# Side-chain recognition between a minibinder and a Ciceribacter dehydrogenase

The target is a 3-hydroxyisobutyrate dehydrogenase-like beta-hydroxyacid dehydrogenase from Ciceribacter.

Target sequence: MKIALVGFGDVGQAFATELLKWNHVSVAAFDTQFLGKGGWLWDHACAMGVQAVDCPSMSACGADVVISAVTADECEEAAMAAADCIMAGQYFFDLNSASPKTKQRAASHIECAGGLYVEGAIMAPVAERGLHVPILSGGAHAMVLATRLNPLGMSITPFSADIGRVSAAALCRNLLVEGLEALLDDCLAIARHAGVEKAVYQSLAEDFPSIDWAGLVHAMRPDSTENHPATTAEMLEAADMMDEFGYDGRLERALAFHRKCGTGGNIAQ

Starting minibinder sequence: SSAAFRAEIKEFLKDMDADELRNVLKQVIRWKKAFMGSVAATEPEALDPDSVKTMLDQIKMFWDVTQEFLNARLG

Modelled complex:
Amino acid sequence: MKIALVGFGDVGQAFATELLKWNHVSVAAFDTQFLGKGGWLWDHACAMGVQAVDCPSMSACGADVVISAVTADECEEAAMAAADCIMAGQYFFDLNSASPKTKQRAASHIECAGGLYVEGAIMAPVAERGLHVPILSGGAHAMVLATRLNPLGMSITPFSADIGRVSAAALCRNLLVEGLEALLDDCLAIARHAGVEKAVYQSLAEDFPSIDWAGLVHAMRPDSTENHPATTAEMLEAADMMDEFGYDGRLERALAFHRKCGTGGNIAQ
Amino acid sequence: SSAAFRAEIKEFLKDMDADELRNVLKQVIRWKKAFMGSVAATEPEALDPDSVKTMLDQIKMFWDVTQEFLNARLG
Repeated sequence: MKIALVGFGDVGQAFATELLKWNHVSVAAFDTQFLGKGGWLWDHACAMGVQAVDCPSMSACGADVVISAVTADECEEAAMAAADCIMAGQYFFDLNSASPKTKQRAASHIECAGGLYVEGAIMAPVAERGLHVPILSGGAHAMVLATRLNPLGMSITPFSADIGRVSAAALCRNLLVEGLEALLDDCLAIARHAGVEKAVYQSLAEDFPSIDWAGLVHAMRPDSTENHPATTAEMLEAADMMDEFGYDGRLERALAFHRKCGTGGNIAQ
Repeated sequence: SSAAFRAEIKEFLKDMDADELRNVLKQVIRWKKAFMGSVAATEPEALDPDSVKTMLDQIKMFWDVTQEFLNARLG
């Protein structure tokens, strides 16, 4: 089986590491940092035994399955570029945290070229579980793809035959988690300055005894291996989803610009 | 369409042996259980009947076609 990774960041590298353990699996990768055939990321891919590809329009060539894990704001563009060389019967597995509407447009590009689009959402930190991270899949081909990839150690659960439901579930979860963490970060910083941090924790523990507040705050620390903040691009896609459903997205848009959100890549300012 | 999905399943299964086909059936059972659990946890007013029907029809078709292929390997 040949797997092409579109995006060779943390997700792509974690997946390649585990997939290359299979004798019958070969991995190719494209990343925008591969343009010009060089640099650290290109050399790293080659050292792993990954076939590095330096052209976005050739990113899907000859693969049985293409896995897209770029930035949320590059989701549709990556699908458009891959569609230039996609062939009938190739699967395109889109793991980007983009809005339902963005995923539907990406699906249209792939399917118009004869490919088989599957939407996916990573439901836990990749740093902890690598290839075994829980993934929801969606679309008409979501079940067939799950049965193809799960024997390789992936944990894909088909969720819906429709494109957009998986992305809505993931973005709603991420929006709530990031909103809670942003408020905790701000409020506890003020409580620390005022000398009332312990009183705030005690009050929270009384009202929400099943929540490990100290553990949640520890996981938010910049030096914690559990700290996996959403990117500004990802949170802007969550805010766009609010608009798609006819809600006022002002709060959700403000969260995208909170200091805790990672920049995840070069986001236009 | 139903016919397009059936053809996709057949193409996927065509070169599988009996043990591979049994593993596909095991995955379809687990997937059906997860989906039915999700439906049971959803308020009836929030369910889209057409979306639920499509998913159940696809689960059933995947099971039926895989069982046909397995029976052909064992016959």

All structures and effects on binding described here are computed, not measured.

## Helix 1 and the surface around target V144

The first round swaps E to L at position 8 of the binder, where glutamate hydrogen-bonds to target Y91 and H141 and rests against H141 and V144. Predicted affinity falls sharply, so the starting design remains the reference, the best design so far. The variant cannot be placed reliably on the target, probably because leucine cannot replace the carboxylate's hydrogen bonds.

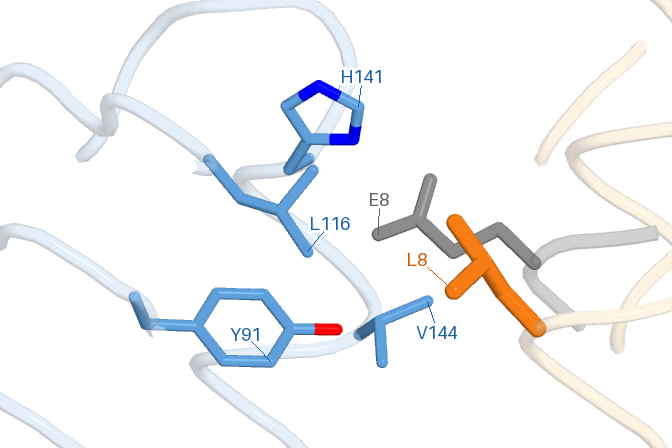
E to L at position 8, with the old side chain gray, the new one orange, and target Y91, L116, H141 and V144 blue. These views use one predicted model apiece and draw its polar contacts as dashes; the text follows the consensus of the predictions, so the two can differ.

One helical turn along, binder F12 lies against target V144, T147 and R148. Swapping F to L at position 12 is predicted to boost binding greatly, and this variant becomes the reference. Leucine keeps the same partners. Elsewhere, binder F5 reaches target V144 and binder Q58 hydrogen-bonds to the backbone of target A140, while binder Q27 leaves target T147. In this setting, the smaller side chain may let its neighbours settle more favorably.

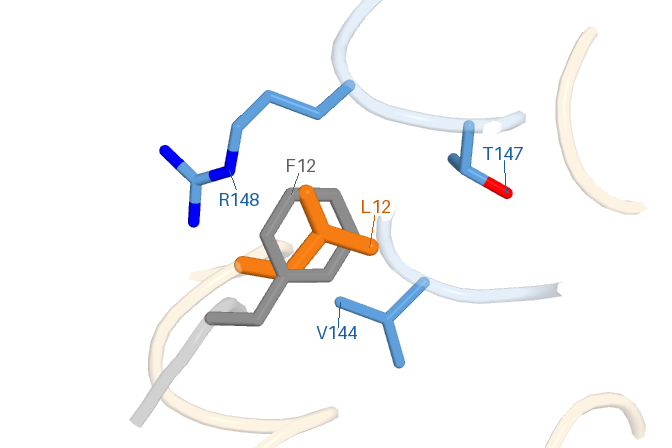
F to L at position 12, beside target V144, T147 and R148.

## Helices 1 and 2 along the target's H141 to R148 stretch

The next swap is W to Y at position 31, in helix 2, where tryptophan covers target M143, A146, T147, T157 and P158. The result is a better predicted binder, and the reference now carries both L12 and Y31. Tyrosine still meets target M143, A146 and P158, and it hydrogen-bonds to both the backbone and the side chain of T147. Its advantage likely comes from combining an aromatic face with a well-placed hydroxyl.

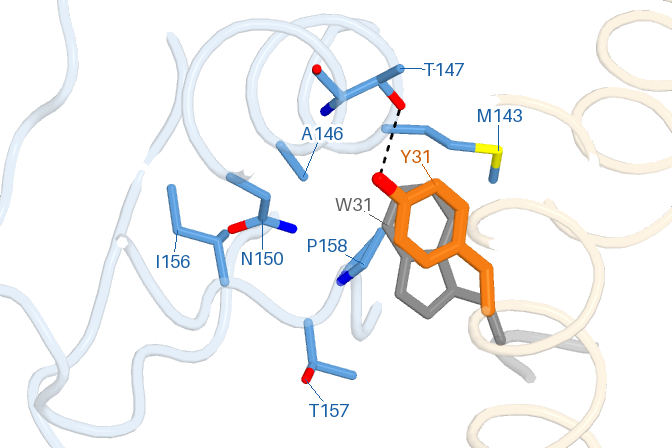
W to Y at position 31, among target residues including M143, A146, T147 and P158.

Back in helix 1, the swap is E to H at position 8. The reference's glutamate touches target Y91, H141 and V144, with hydrogen bonds to Y91 and H141. The change is predicted to be strongly deleterious, and no dependable model of the complex emerges. Histidine can form hydrogen bonds, so this result and the leucine result together suggest a need for glutamate's particular charge or geometry.

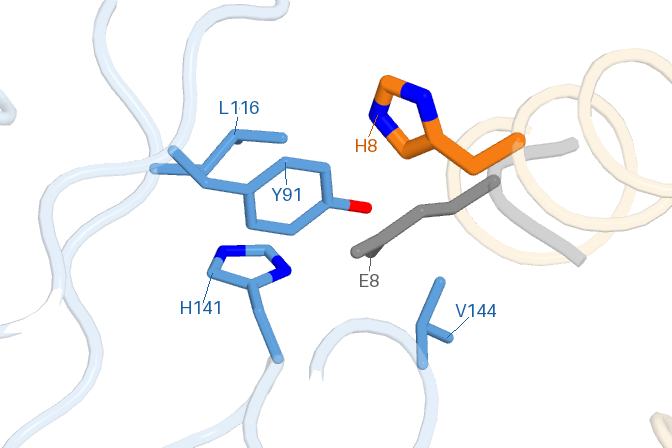
E to H at position 8, near target Y91, L116, H141 and V144.

Swapping Y to V at position 31 replaces the residue that lies on target M143, A146 and P158 and bonds to T147. Predicted affinity falls steeply. Valine reaches only target M143 and P158, while binder L12 loses target V144 and T147, and binder E8 loses its packing against target Y91. A salt bridge from binder D48 to target R165 and a hydrogen bond from binder S51 to target S160 appear but do not compensate. Short and without a hydroxyl, valine seems unable to span the surface that either aromatic residue covers.

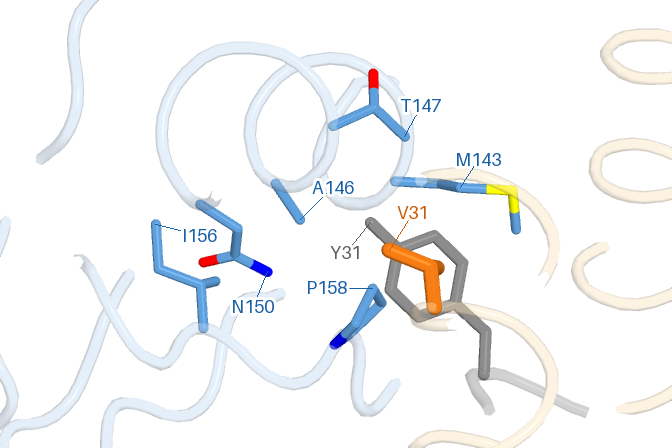
Y to V at position 31, with target residues including M143, A146, T147 and P158.

The following round makes the swap L to F at position 12, where leucine contacts target V144, T147 and R148, this time with binder Y31 present. It is predicted to be about neutral, and the reference keeps leucine. Phenylalanine meets the same residues, binder D48 gains a salt bridge to target R165, and binder E8 stops packing against target Y91. Leucine's earlier advantage thus appears to depend on context, being large alongside W31 and not evident alongside Y31.

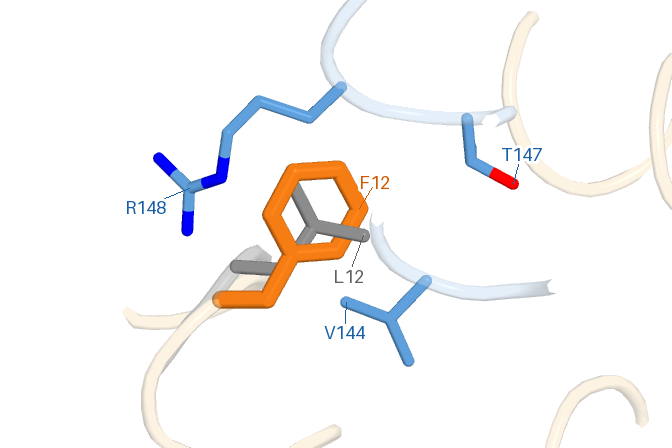
L to F at position 12, beside target V144, T147 and R148.

## Helices 2 and 3 around target M143 and T147

In helix 3, binder F62 sits against target M143, V144 and T147. The swap F to W at position 62 is predicted to impair binding severely. The variant has no convincing bound arrangement, which suggests that the larger indole does not fit the space a phenyl ring occupies.

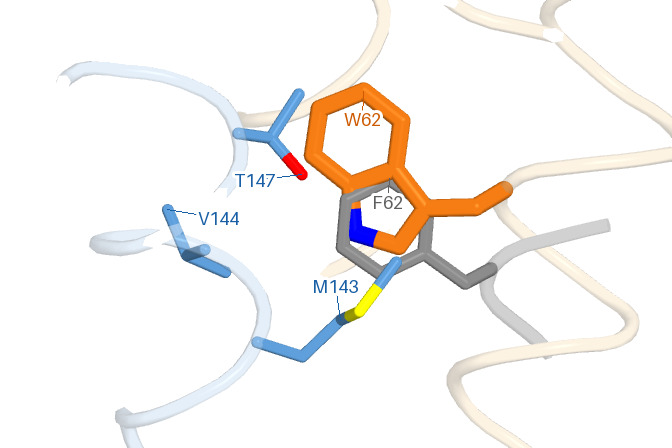
F to W at position 62, facing target M143, V144 and T147.

Next comes Q to R at position 27, where glutamine leans on target T147 and hydrogen-bonds to N150. This variant is a poorer predicted binder. Arginine lies along target N150 and P151 without the hydrogen bond, and binder M55 loses contact with target A161. The longer side chain plausibly carries its polar end past the spot that suits glutamine's amide.

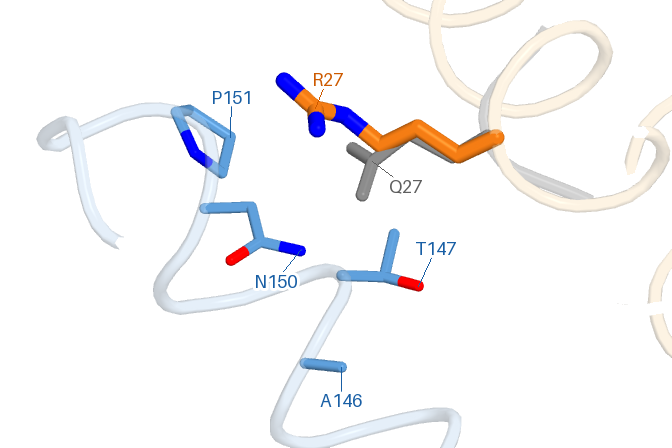
Q to R at position 27, with target A146, T147, N150 and P151.

Farther along helix 2, binder A34 only grazes target T157. With A to N at position 34, predicted affinity falls a long way. Asparagine makes no persistent contact with the target, so the contacts do not explain the size of the effect. There may be little room here for a larger, polar group.

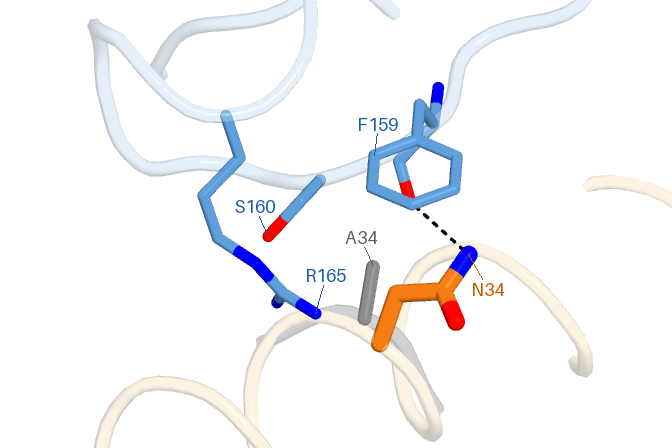
A to N at position 34, with the reference binder overlaid on the variant's pose, near target F159, S160 and R165.

Another round swaps I to N at position 59, whose isoleucine rests on target M143. This is predicted to diminish binding greatly, and the binder's placement becomes uncertain. An amide is a poor partner for methionine's nonpolar side chain, and it might also disturb packing among the binder's own helices.

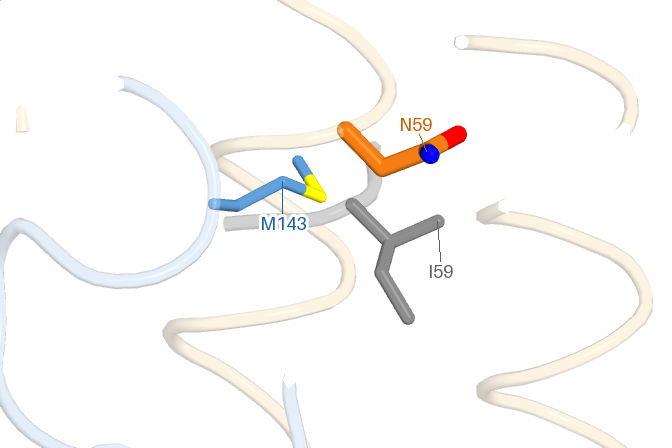
I to N at position 59, next to target M143.

## Contacts with target V144 and A161

Binder I9 makes only glancing contact with target V144. Swapping I to V at position 9 leaves predicted affinity essentially unchanged, and the reference retains isoleucine. Valine brushes the same residue, so isoleucine's extra carbon seems to add little to the interface.

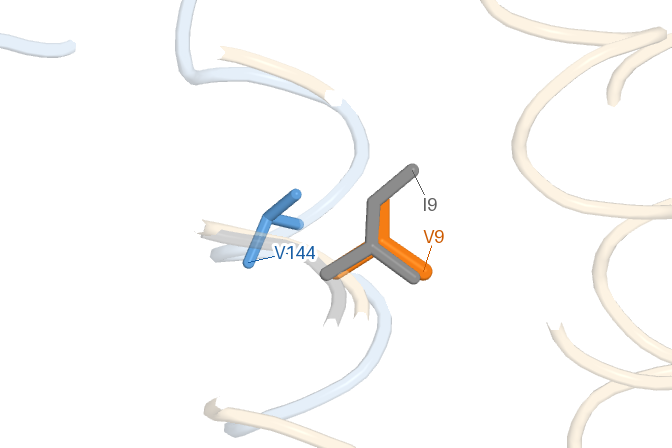
I to V at position 9, next to target V144.

The swap T to V at position 54 alters a helix 3 residue that sits against target A161. It is predicted to be roughly neutral and is not carried forward. Valine preserves that contact, although binder E8 no longer packs against target Y91. Threonine and valine have similar branched shapes, which suggests that the hydroxyl is dispensable here.

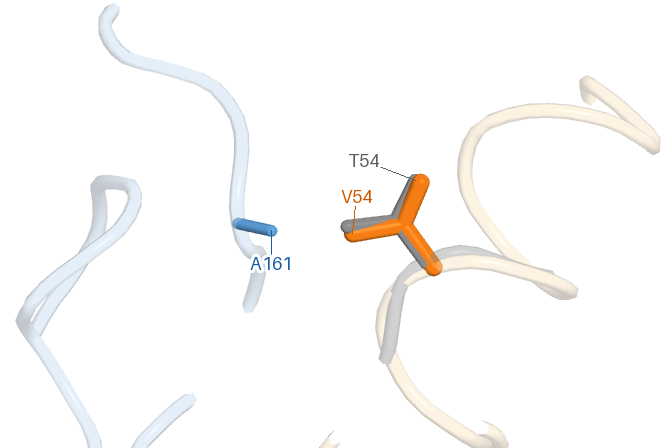
T to V at position 54, next to target A161.

## Side chains flanking target T147

Returning to the glutamine that touches target T147 and hydrogen-bonds to N150, this round swaps Q to T at position 27. The variant is a much poorer predicted binder. Threonine scarcely reaches target T147, the bond to N150 is gone, and binder M55 again parts from target A161. Taken with arginine, this points to a need for a polar group held at a particular distance from the helix.

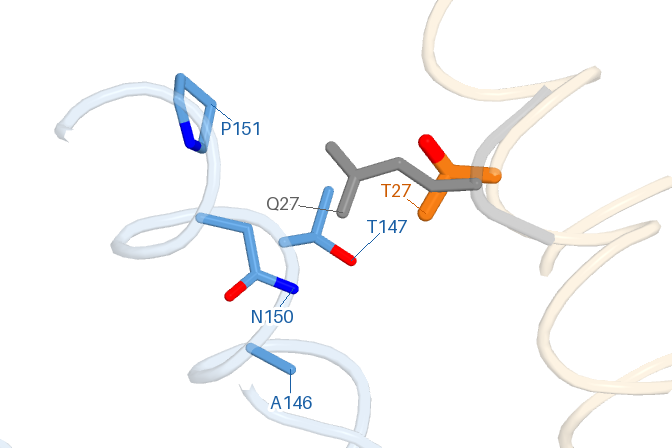
Q to T at position 27, with target A146, T147, N150 and P151.

Swapping F to S at position 62 replaces the ring that meets target M143, V144 and T147. Predicted affinity falls heavily. Serine just skims target M143, and the binder shifts on the surface. Binder E8 and M55 lose their packing against target Y91 and M143 respectively, and binder Y31 loses a hydrogen bond to target T147. Since tryptophan also fares badly, phenylalanine probably supplies the amount of nonpolar bulk that keeps the helices seated.

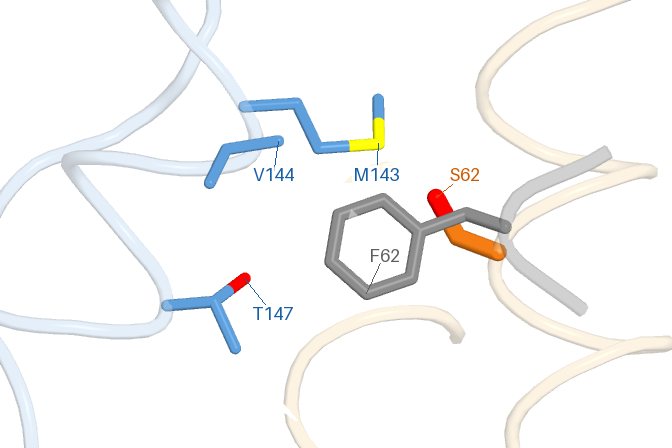
F to S at position 62, facing target M143, V144 and T147.

## The interface as a whole

The best design overall carries F to L at position 12 and W to Y at position 31. It is a far better predicted binder than the start, and its interface is modelled with confidence.

Final sequence: SSAAFRAEIKELLKDMDADELRNVLKQVIRYKKAFMGSVAATEPEALDPDSVKTMLDQIKMFWDVTQEFLNARLG

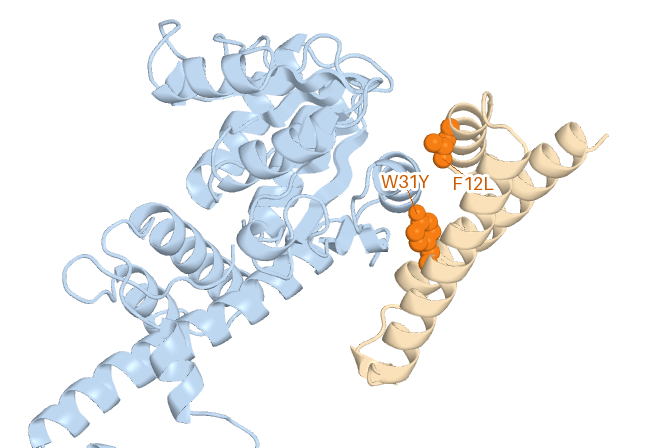
The final complex, with the target pale blue, the binder pale orange, and the side chains that differ from the start as orange spheres.

The predictions favor a binder that covers target M143, V144 and T147 with closely fitted nonpolar side chains: phenylalanine at position 62, isoleucine at 59 and leucine at 12, where phenylalanine serves about equally once Y31 is present. Around this patch they favor specific hydrogen bonds, from binder E8 to target Y91 and H141, from binder Q27 to target N150, and from binder Y31 to target T147, with the tyrosine also resting on M143, A146 and P158.

Binder positions 9 and 54 each tolerate valine. Elsewhere, the predictions argue against leucine or histidine at position 8, arginine or threonine in place of the amide at 27, a short aliphatic residue at 31, asparagine at 34 or 59, and either a bulkier ring or a small polar side chain at 62.